The target was a DUF732 domain-containing protein from Mycobacteriaceae: MKYLVGIMLSLAAGAVASATPAAASEDEFVREMQTRYAFLTDGQLRAEGAKICSVLGGGTPASDAVGMVREDLGVSISAAGEIVSAAVVQLGC

The starting nanobody, numbered sequentially along its chain, was: QLQLVESGGGLVQAGGSMRLSCAASRNIIDYVMGWHRQAPGKQRELVAKIQGSSIWYADSVKGRFTISRDNTKNTVYLQMNSLKVEDTAVYYCAAEDPSISRLYWGQGTQVTVSS

Computed backbone of the complex, before any changes:
């Protein structure tokens, strides 16, 4: 079922369709964070998500990444923690 | 404790203009002020914000919408020009204390753009 796998299984629906391409998971990260933090813009969240993944991938501790986000976005420490956590979960970093 | 009341919405023809106002119950100089909108069946989206002298617009409204503020009247405005049918939505005034997560919302005002 060579092409059926590629075609339909977004619905699968359960299935694998839930596995999103990197751009789609970035979009979901942005939308979810904007629901909670209504004045953060698309651009702020996309840039910060990429930066979080870069620094964590380079070995930066999560606590330092939280501090970075707090300073970059001007949000509370708890909001920064949630943003880092969401980036890890939703962006796969 | 901060109360926000929107006004100025209504029906307008495509290509037309409309000005929304948001009156705040206290001094707004230290708040992030902004406008969000929610079209039927869609998620609420940030349209414009103003913080001090810094202004931001969503790409879909750049060049057509202008946010402004009169601190002496504790009022924020959204001037909407060259309106399109896709601008039809409930428009909400919002305020945020920039030190943390406290958001204040107005009741919303309907803007309907007819073709």
């Amino acid at each position: 079922m060579k092409y059926l796998v590629g075609i339909m299984l977004s619905l699968a629906a359960g299935a694998v369709a839930s596995a999103t391409p990197a751009a789609a998971s970035e979009d979901e990260f942005v939308r979810e964070m904007q629901t909670r933090y209504a004045f953060l813009t698309d651009g702020q969240l996309r840039a910060e998500g990429a930066k979080i993944c870069s620094v964590l991938g380079g070995g930066t501790p999560a606590s330092d990444a939280v501090g970075m986000v707090r300073e970059d976005l001007g949000v509370s420490i708890s909001a920064a923690g949630e943003i880092v956590s969401a980036a890890v979960v939703q962006l796969g970093c | 404790q901060l109360q926000l009341v929107e006004s100025g919405g209504g029906l307008v023809q495509a290509g037309g203009s409309m000005r929304l106002s948001c009156a705040a119950s206290r001094n707004i100089i230290d708040y992030v002020m902004g406008w969000h909108r929610q079209a039927p069946g869609k998620q609420r989206e940030l349209v414009a914000k103003i913080q001090g002298s810094s202004i931001w617009y969503a790409d879909s409204v750049k060049g057509r919408f202008t946010i402004s503020r009169d601190n002496t009247k504790n009022t924020v405005y959204l001037q909407m020009n060259s309106l399109k049918v896709e601008d039809t939505a409930v428009y909400y005034c919002a305020a945020e204390d920039p030190s943390i997560s406290r958001l204040y919302w107005g009741q919303g005002t309907q803007v309907t753009v007819s073709s």

Every structure and binding outcome described here was predicted by computation, and none was measured.

Round 1 changed the binder's valine 32 to leucine, in CDR1, and was predicted to improve binding. The starting design had no reliable placement on the target, whereas the variant docked with Leu32 against the target's Phe39. Leucine reaches one carbon farther than valine, which probably helped it meet the aromatic ring. Leu32 was carried forward.

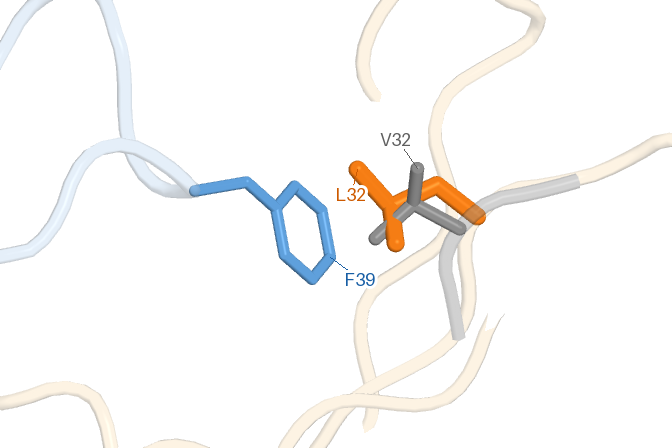
Valine 32 to leucine beside the target's Phe39, with the old side chain in gray, the new one in orange and the target in blue. In every panel, a dashed line is a polar contact in that particular model; only those that persist from model to model count as bonds in the text.

In round 2, mutating glutamate 96 to methionine in CDR3 was predicted to impair binding. Glu96 had rested against the target's Phe39, and with methionine there the binder could no longer be placed with confidence. Methionine is normally a good partner for an aromatic ring, so the contacts did not explain this result. Glu96 stayed.

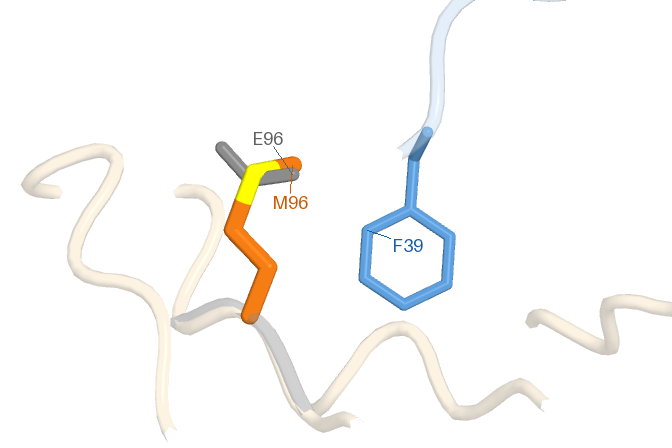
Glutamate 96 to methionine, overlaid on the earlier pose next to the target's Phe39.

Round 3 took isoleucine 100 to threonine, also in CDR3, and left predicted binding about the same. Neither residue made a consistent contact with the target, which may be why a smaller, more polar side chain mattered little in this design. The mutation was not kept.

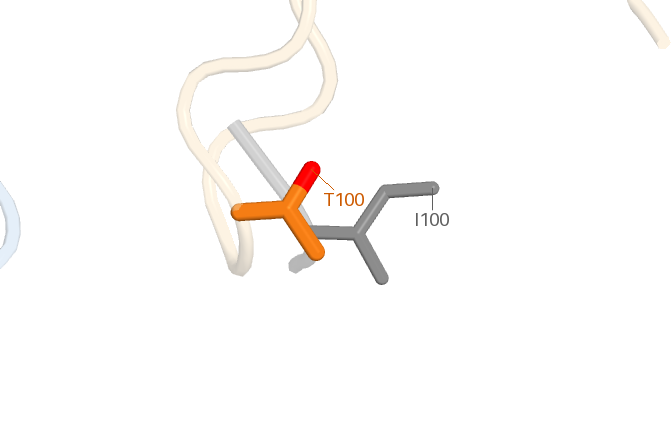
Isoleucine 100 to threonine, with no target residue near enough to be drawn.

Alanine 95 to aspartate, the CDR3 mutation of round 4, was predicted to impair binding severely. Ala95 had only grazed the target's Phe39, yet the variant had no dependable docking position. A larger, charged side chain may have disturbed the base of the loop, close to where the binder met that ring. The mutation was discarded.

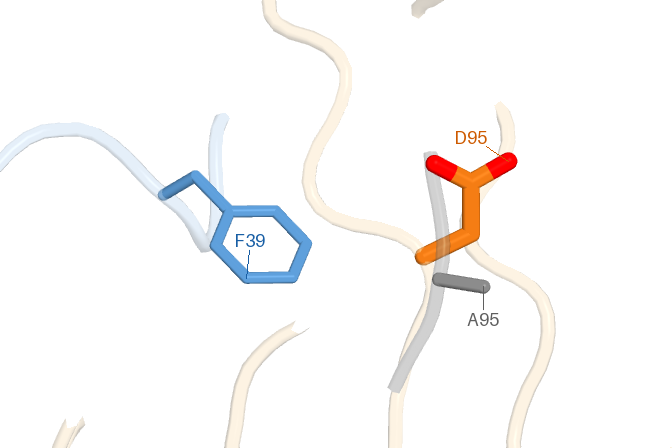
Alanine 95 to aspartate, superimposed on the earlier pose with the target's Phe39.

Round 5 tried alanine 95 to isoleucine, and the prediction was again a large impairment of binding. The light contact with the target's Phe39 gave way to an uncertain placement of the whole binder. Since a hydrophobic replacement fared as poorly as a charged one, lack of room seemed a likelier cause than charge alone. Ala95 was retained.

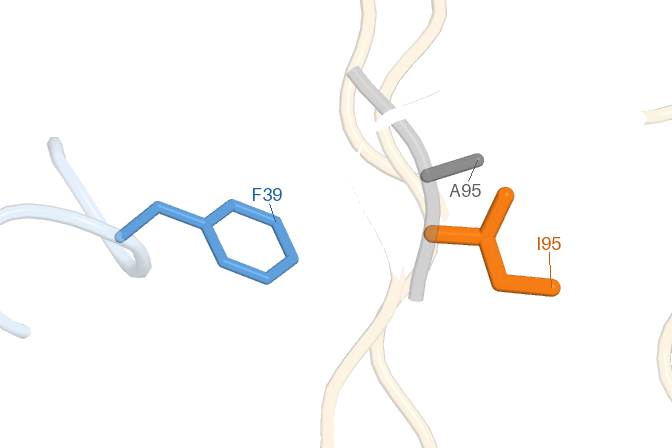
Alanine 95 to isoleucine near the target's Phe39.

Round 6 combined tryptophan 56 to asparagine in CDR2 with serine 101 to threonine in CDR3, a pair predicted to impair binding greatly. Trp56 had lain against the target's Thr41, and Ser101 had brushed its Ser76. The double mutant yielded no trustworthy complex. Losing the broad indole surface was a plausible cause, but this round could not separate the two mutations, and both were dropped.

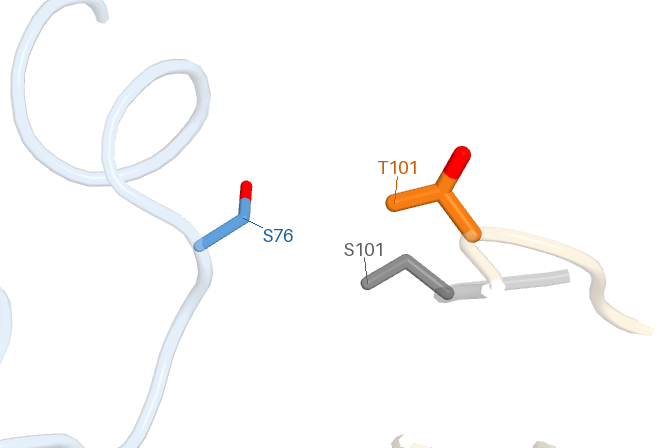
Serine 101 to threonine, overlaid on the earlier pose beside the target's Ser76.

Round 7 paired glutamate 96 to methionine with leucine 103 to glutamate, both in CDR3, and together they were predicted to improve binding. Met96 lay against the target's Phe39, as Glu96 had. Glu103 kept the leucine's packing with the target's Ala38 and Phe39 and added a hydrogen bond to the Ala38 backbone, something a leucine side chain cannot do. Elsewhere, the binder's Lys49 gained a hydrogen bond to the target's Gln44, and its Ser101 gained one to the target's backbone at Ser76.

This variant differed from that of round 2 only at position 103, so Glu103 accounted for the reversal. Whether Met96 helped or was merely tolerated remained unknown. The double mutant became the best design so far.

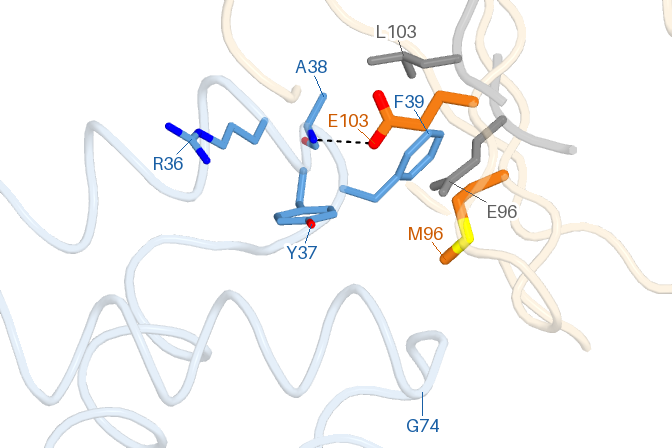
Leucine 103 to glutamate and glutamate 96 to methionine, with the target's Arg36, Tyr37, Ala38, Phe39 and Gly74.

In round 8, serine 101 to arginine and glutamate 103 to aspartate were jointly predicted to impair binding sharply. Ser101 had formed hydrogen bonds with the target's Ser76, including its backbone, and Glu103 with the backbone of the target's Ala38. No reliable pose remained. Aspartate may have been too short to reach its partner, or arginine too bulky for the serine's place, but neither was tested alone. Both were set aside.

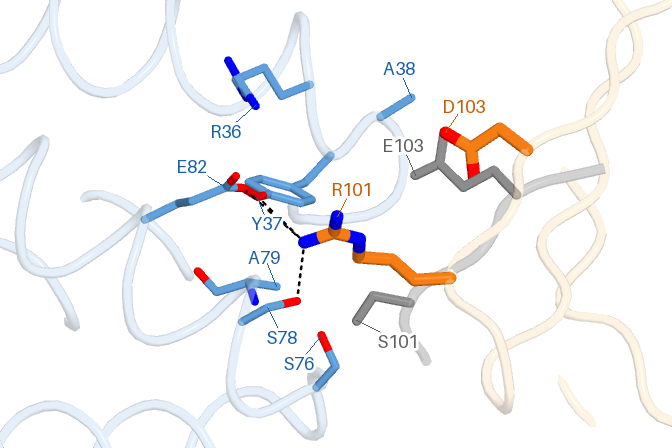
Serine 101 to arginine and glutamate 103 to aspartate, among target residues including Arg36, Tyr37, Ala38, Ser76 and Glu82.

Serine 101 to aspartate, in round 9, made no appreciable difference to predicted binding. Asp101 still hydrogen-bonded to the target's Ser76 and also packed against it, although the bond to its backbone was gone and the binder's Glu103 no longer packed against the target's Ala38. A short polar side chain apparently could stand in for serine without offering an advantage. Ser101 remained.

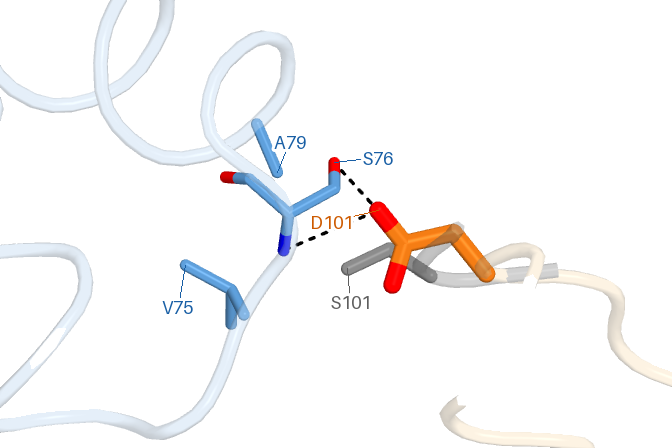
Serine 101 to aspartate with the target's Val75, Ser76 and Ala79.

Round 10 introduced lysine 49 to serine in CDR2 and isoleucine 100 to proline in CDR3, which together were predicted to impair binding heavily. Lys49 had packed against the target's Phe39 and hydrogen-bonded to both that residue's backbone and the target's Gln44, while Ile100 had only skimmed the target's Ser76. The variant had no well-defined placement. Serine probably lacked the reach for lysine's contacts, but proline could also have distorted the loop. Neither was kept.

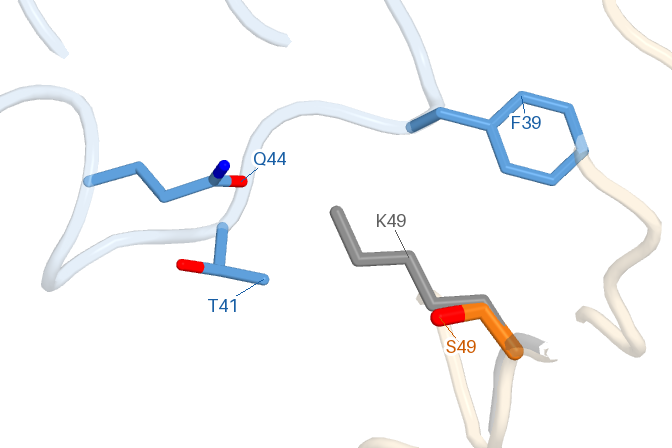
Lysine 49 to serine, superimposed on the earlier pose with the target's Phe39, Thr41 and Gln44.

When round 11 changed methionine 96 to phenylalanine, binding was predicted to be strongly impaired. Met96 had sat against the target's Phe39, and the variant could not be docked convincingly. Aromatic rings often pack well together, but a rigid ring may not have fitted a space that flexible glutamate and methionine had each occupied. Met96 stayed.

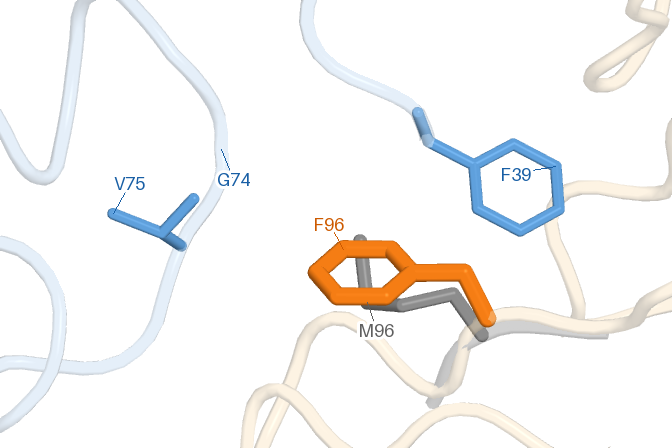
Methionine 96 to phenylalanine near the target's Phe39, Gly74 and Val75.

Round 12, isoleucine 100 to tyrosine, was predicted to leave binding essentially unchanged. Where isoleucine had just reached the target's Ser76, tyrosine lay against its Gly74 and Val75. However, the binder's Ser101 lost its hydrogen bond to the Ser76 backbone, and Glu103 lost its packing with the target's Ala38 and Phe39. The gains and losses seemed to cancel, and the best design so far kept Ile100.

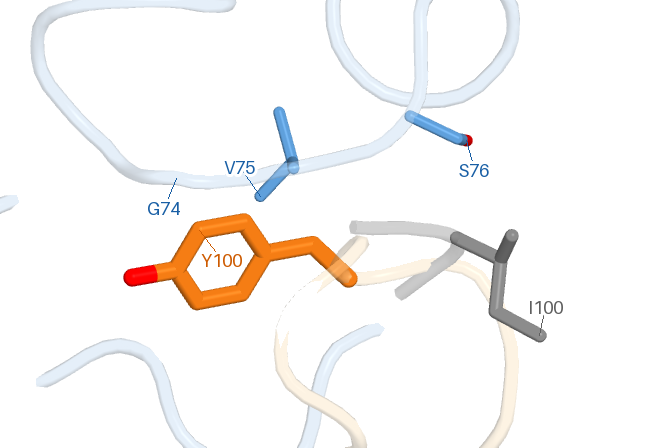
Isoleucine 100 to tyrosine, with the old binder overlaid on the new pose beside the target's Gly74, Val75 and Ser76.

Tryptophan 56 to leucine followed in round 13 and was predicted to impair binding by a wide margin. Trp56 had covered the target's Thr41, and with leucine the pose became uncertain. Hydrophobic character alone thus appeared insufficient at this CDR2 position. A need for the large, flat indole would fit both this result and round 6. Trp56 was retained.

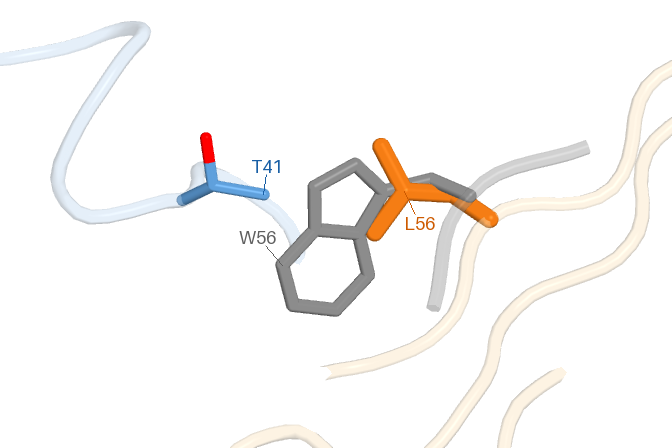
Tryptophan 56 to leucine beside the target's Thr41.

Round 14 mutated alanine 94 to isoleucine at the start of CDR3, with a severe predicted impairment of binding. Ala94 had packed directly against the target's Phe39, and the variant had no credible placement. The small methyl group probably left space for the ring that a branched side chain would have filled. The mutation was rejected.

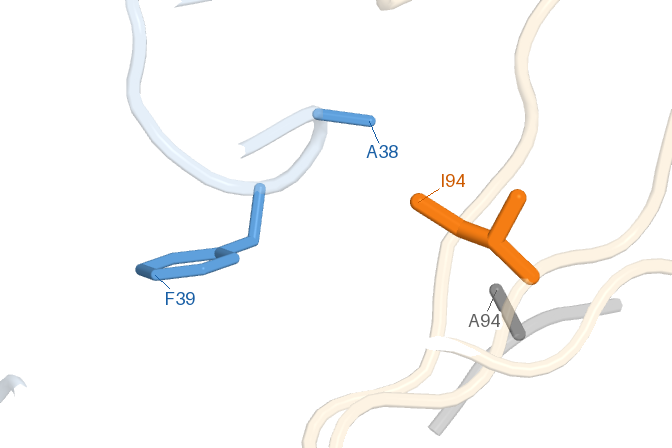
Alanine 94 to isoleucine with the target's Ala38 and Phe39.

In round 15, serine 99 to methionine in CDR3 was predicted to improve binding. Both residues made only glancing contact with the target's Ser76, so the contacts offered no explanation for the gain. Met99 was carried into the best design so far.

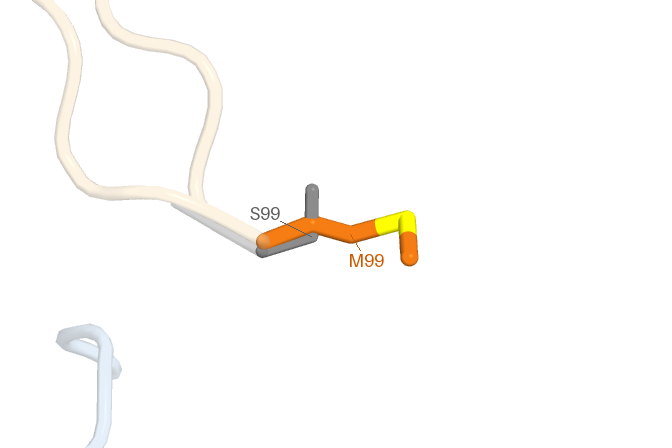
Serine 99 to methionine, with no target residue close enough to appear.

Round 16 returned to the mutation of isoleucine 100 to threonine, which this time was predicted to improve binding. Ile100 had scarcely met the target's Ser76, whereas Thr100 hydrogen-bonded to it through the binder's backbone. That suggested a shift in how the loop sat, more than a direct role for the new hydroxyl. The same mutation had been neutral in round 3, before Met96, Met99 and Glu103 were present, so its value apparently depended on the rest of the loop. Thr100 was kept.

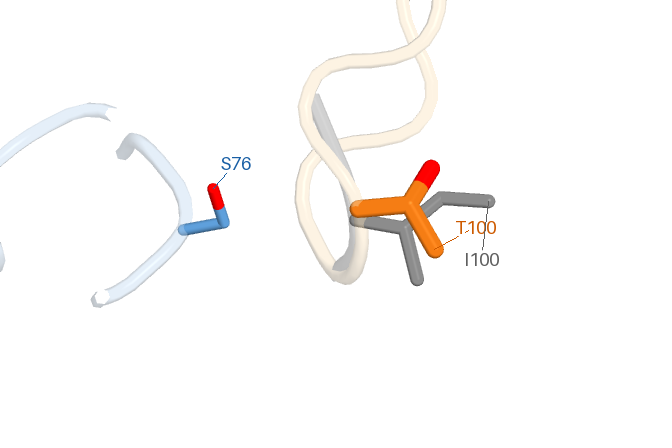
Isoleucine 100 to threonine beside the target's Ser76.

The best design overall was the variant from round 16: QLQLVESGGGLVQAGGSMRLSCAASRNIIDYLMGWHRQAPGKQRELVAKIQGSSIWYADSVKGRFTISRDNTKNTVYLQMNSLKVEDTAVYYCAAMDPMTSREYWGQGTQVTVSS

It differed from the start by Leu32, Met96, Met99, Thr100 and Glu103. It was predicted to bind far better than the starting nanobody, although confidence in its modelled interface was only moderate.

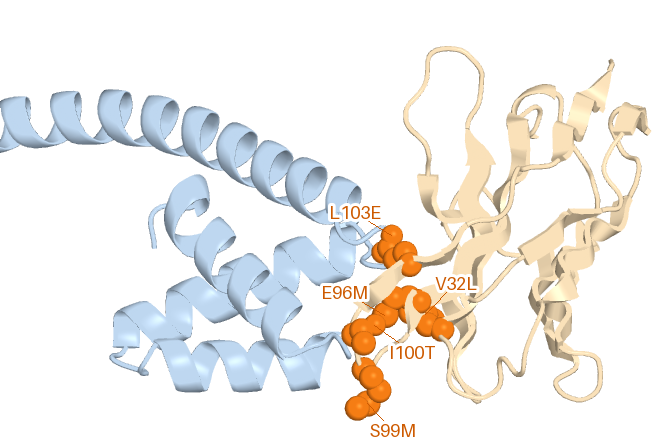
The whole final complex, with the target in pale blue, the binder in pale orange and the side chains that differ from the start as orange spheres.

Above all, the predictions favored a close fit around the target's loop residue Phe39. The binder surrounded it with Leu32, Lys49, Ala94 and Met96 from the CDRs, and His36 and Leu46 from the framework. Leucine was preferred to valine at position 32, and alanine to every larger residue tried at 94 and 95. Position 96 accepted a flexible side chain, with methionine favored only alongside Glu103.

Around that core, the favored binders offered hydrogen bonds to the target's exposed loop backbone. The binder's Glu103 and His36 bonded to the backbone of the target's Ala38, with Glu103 also resting on the target's Tyr37 and framework Trp105 on Ala38. The long Lys49 side chain linked the target's Phe39 and Gln44, and the broad ring of Trp56 covered its Thr41. At the target's Ser76, the predictions favored small polar residues, threonine at binder position 100 and serine or aspartate at 101, with an unexplained preference for methionine at 99. The framework contacts were never varied, and Lys49 was changed only in a pair, so their importance rested mainly on the modelled contacts.

The predictions argued against adding bulk at binder positions 94 and 95, placing phenylalanine at 96, or shrinking Trp56. They also disfavored Ser49 with Pro100, and Arg101 with Asp103, without showing which member of each pair was responsible.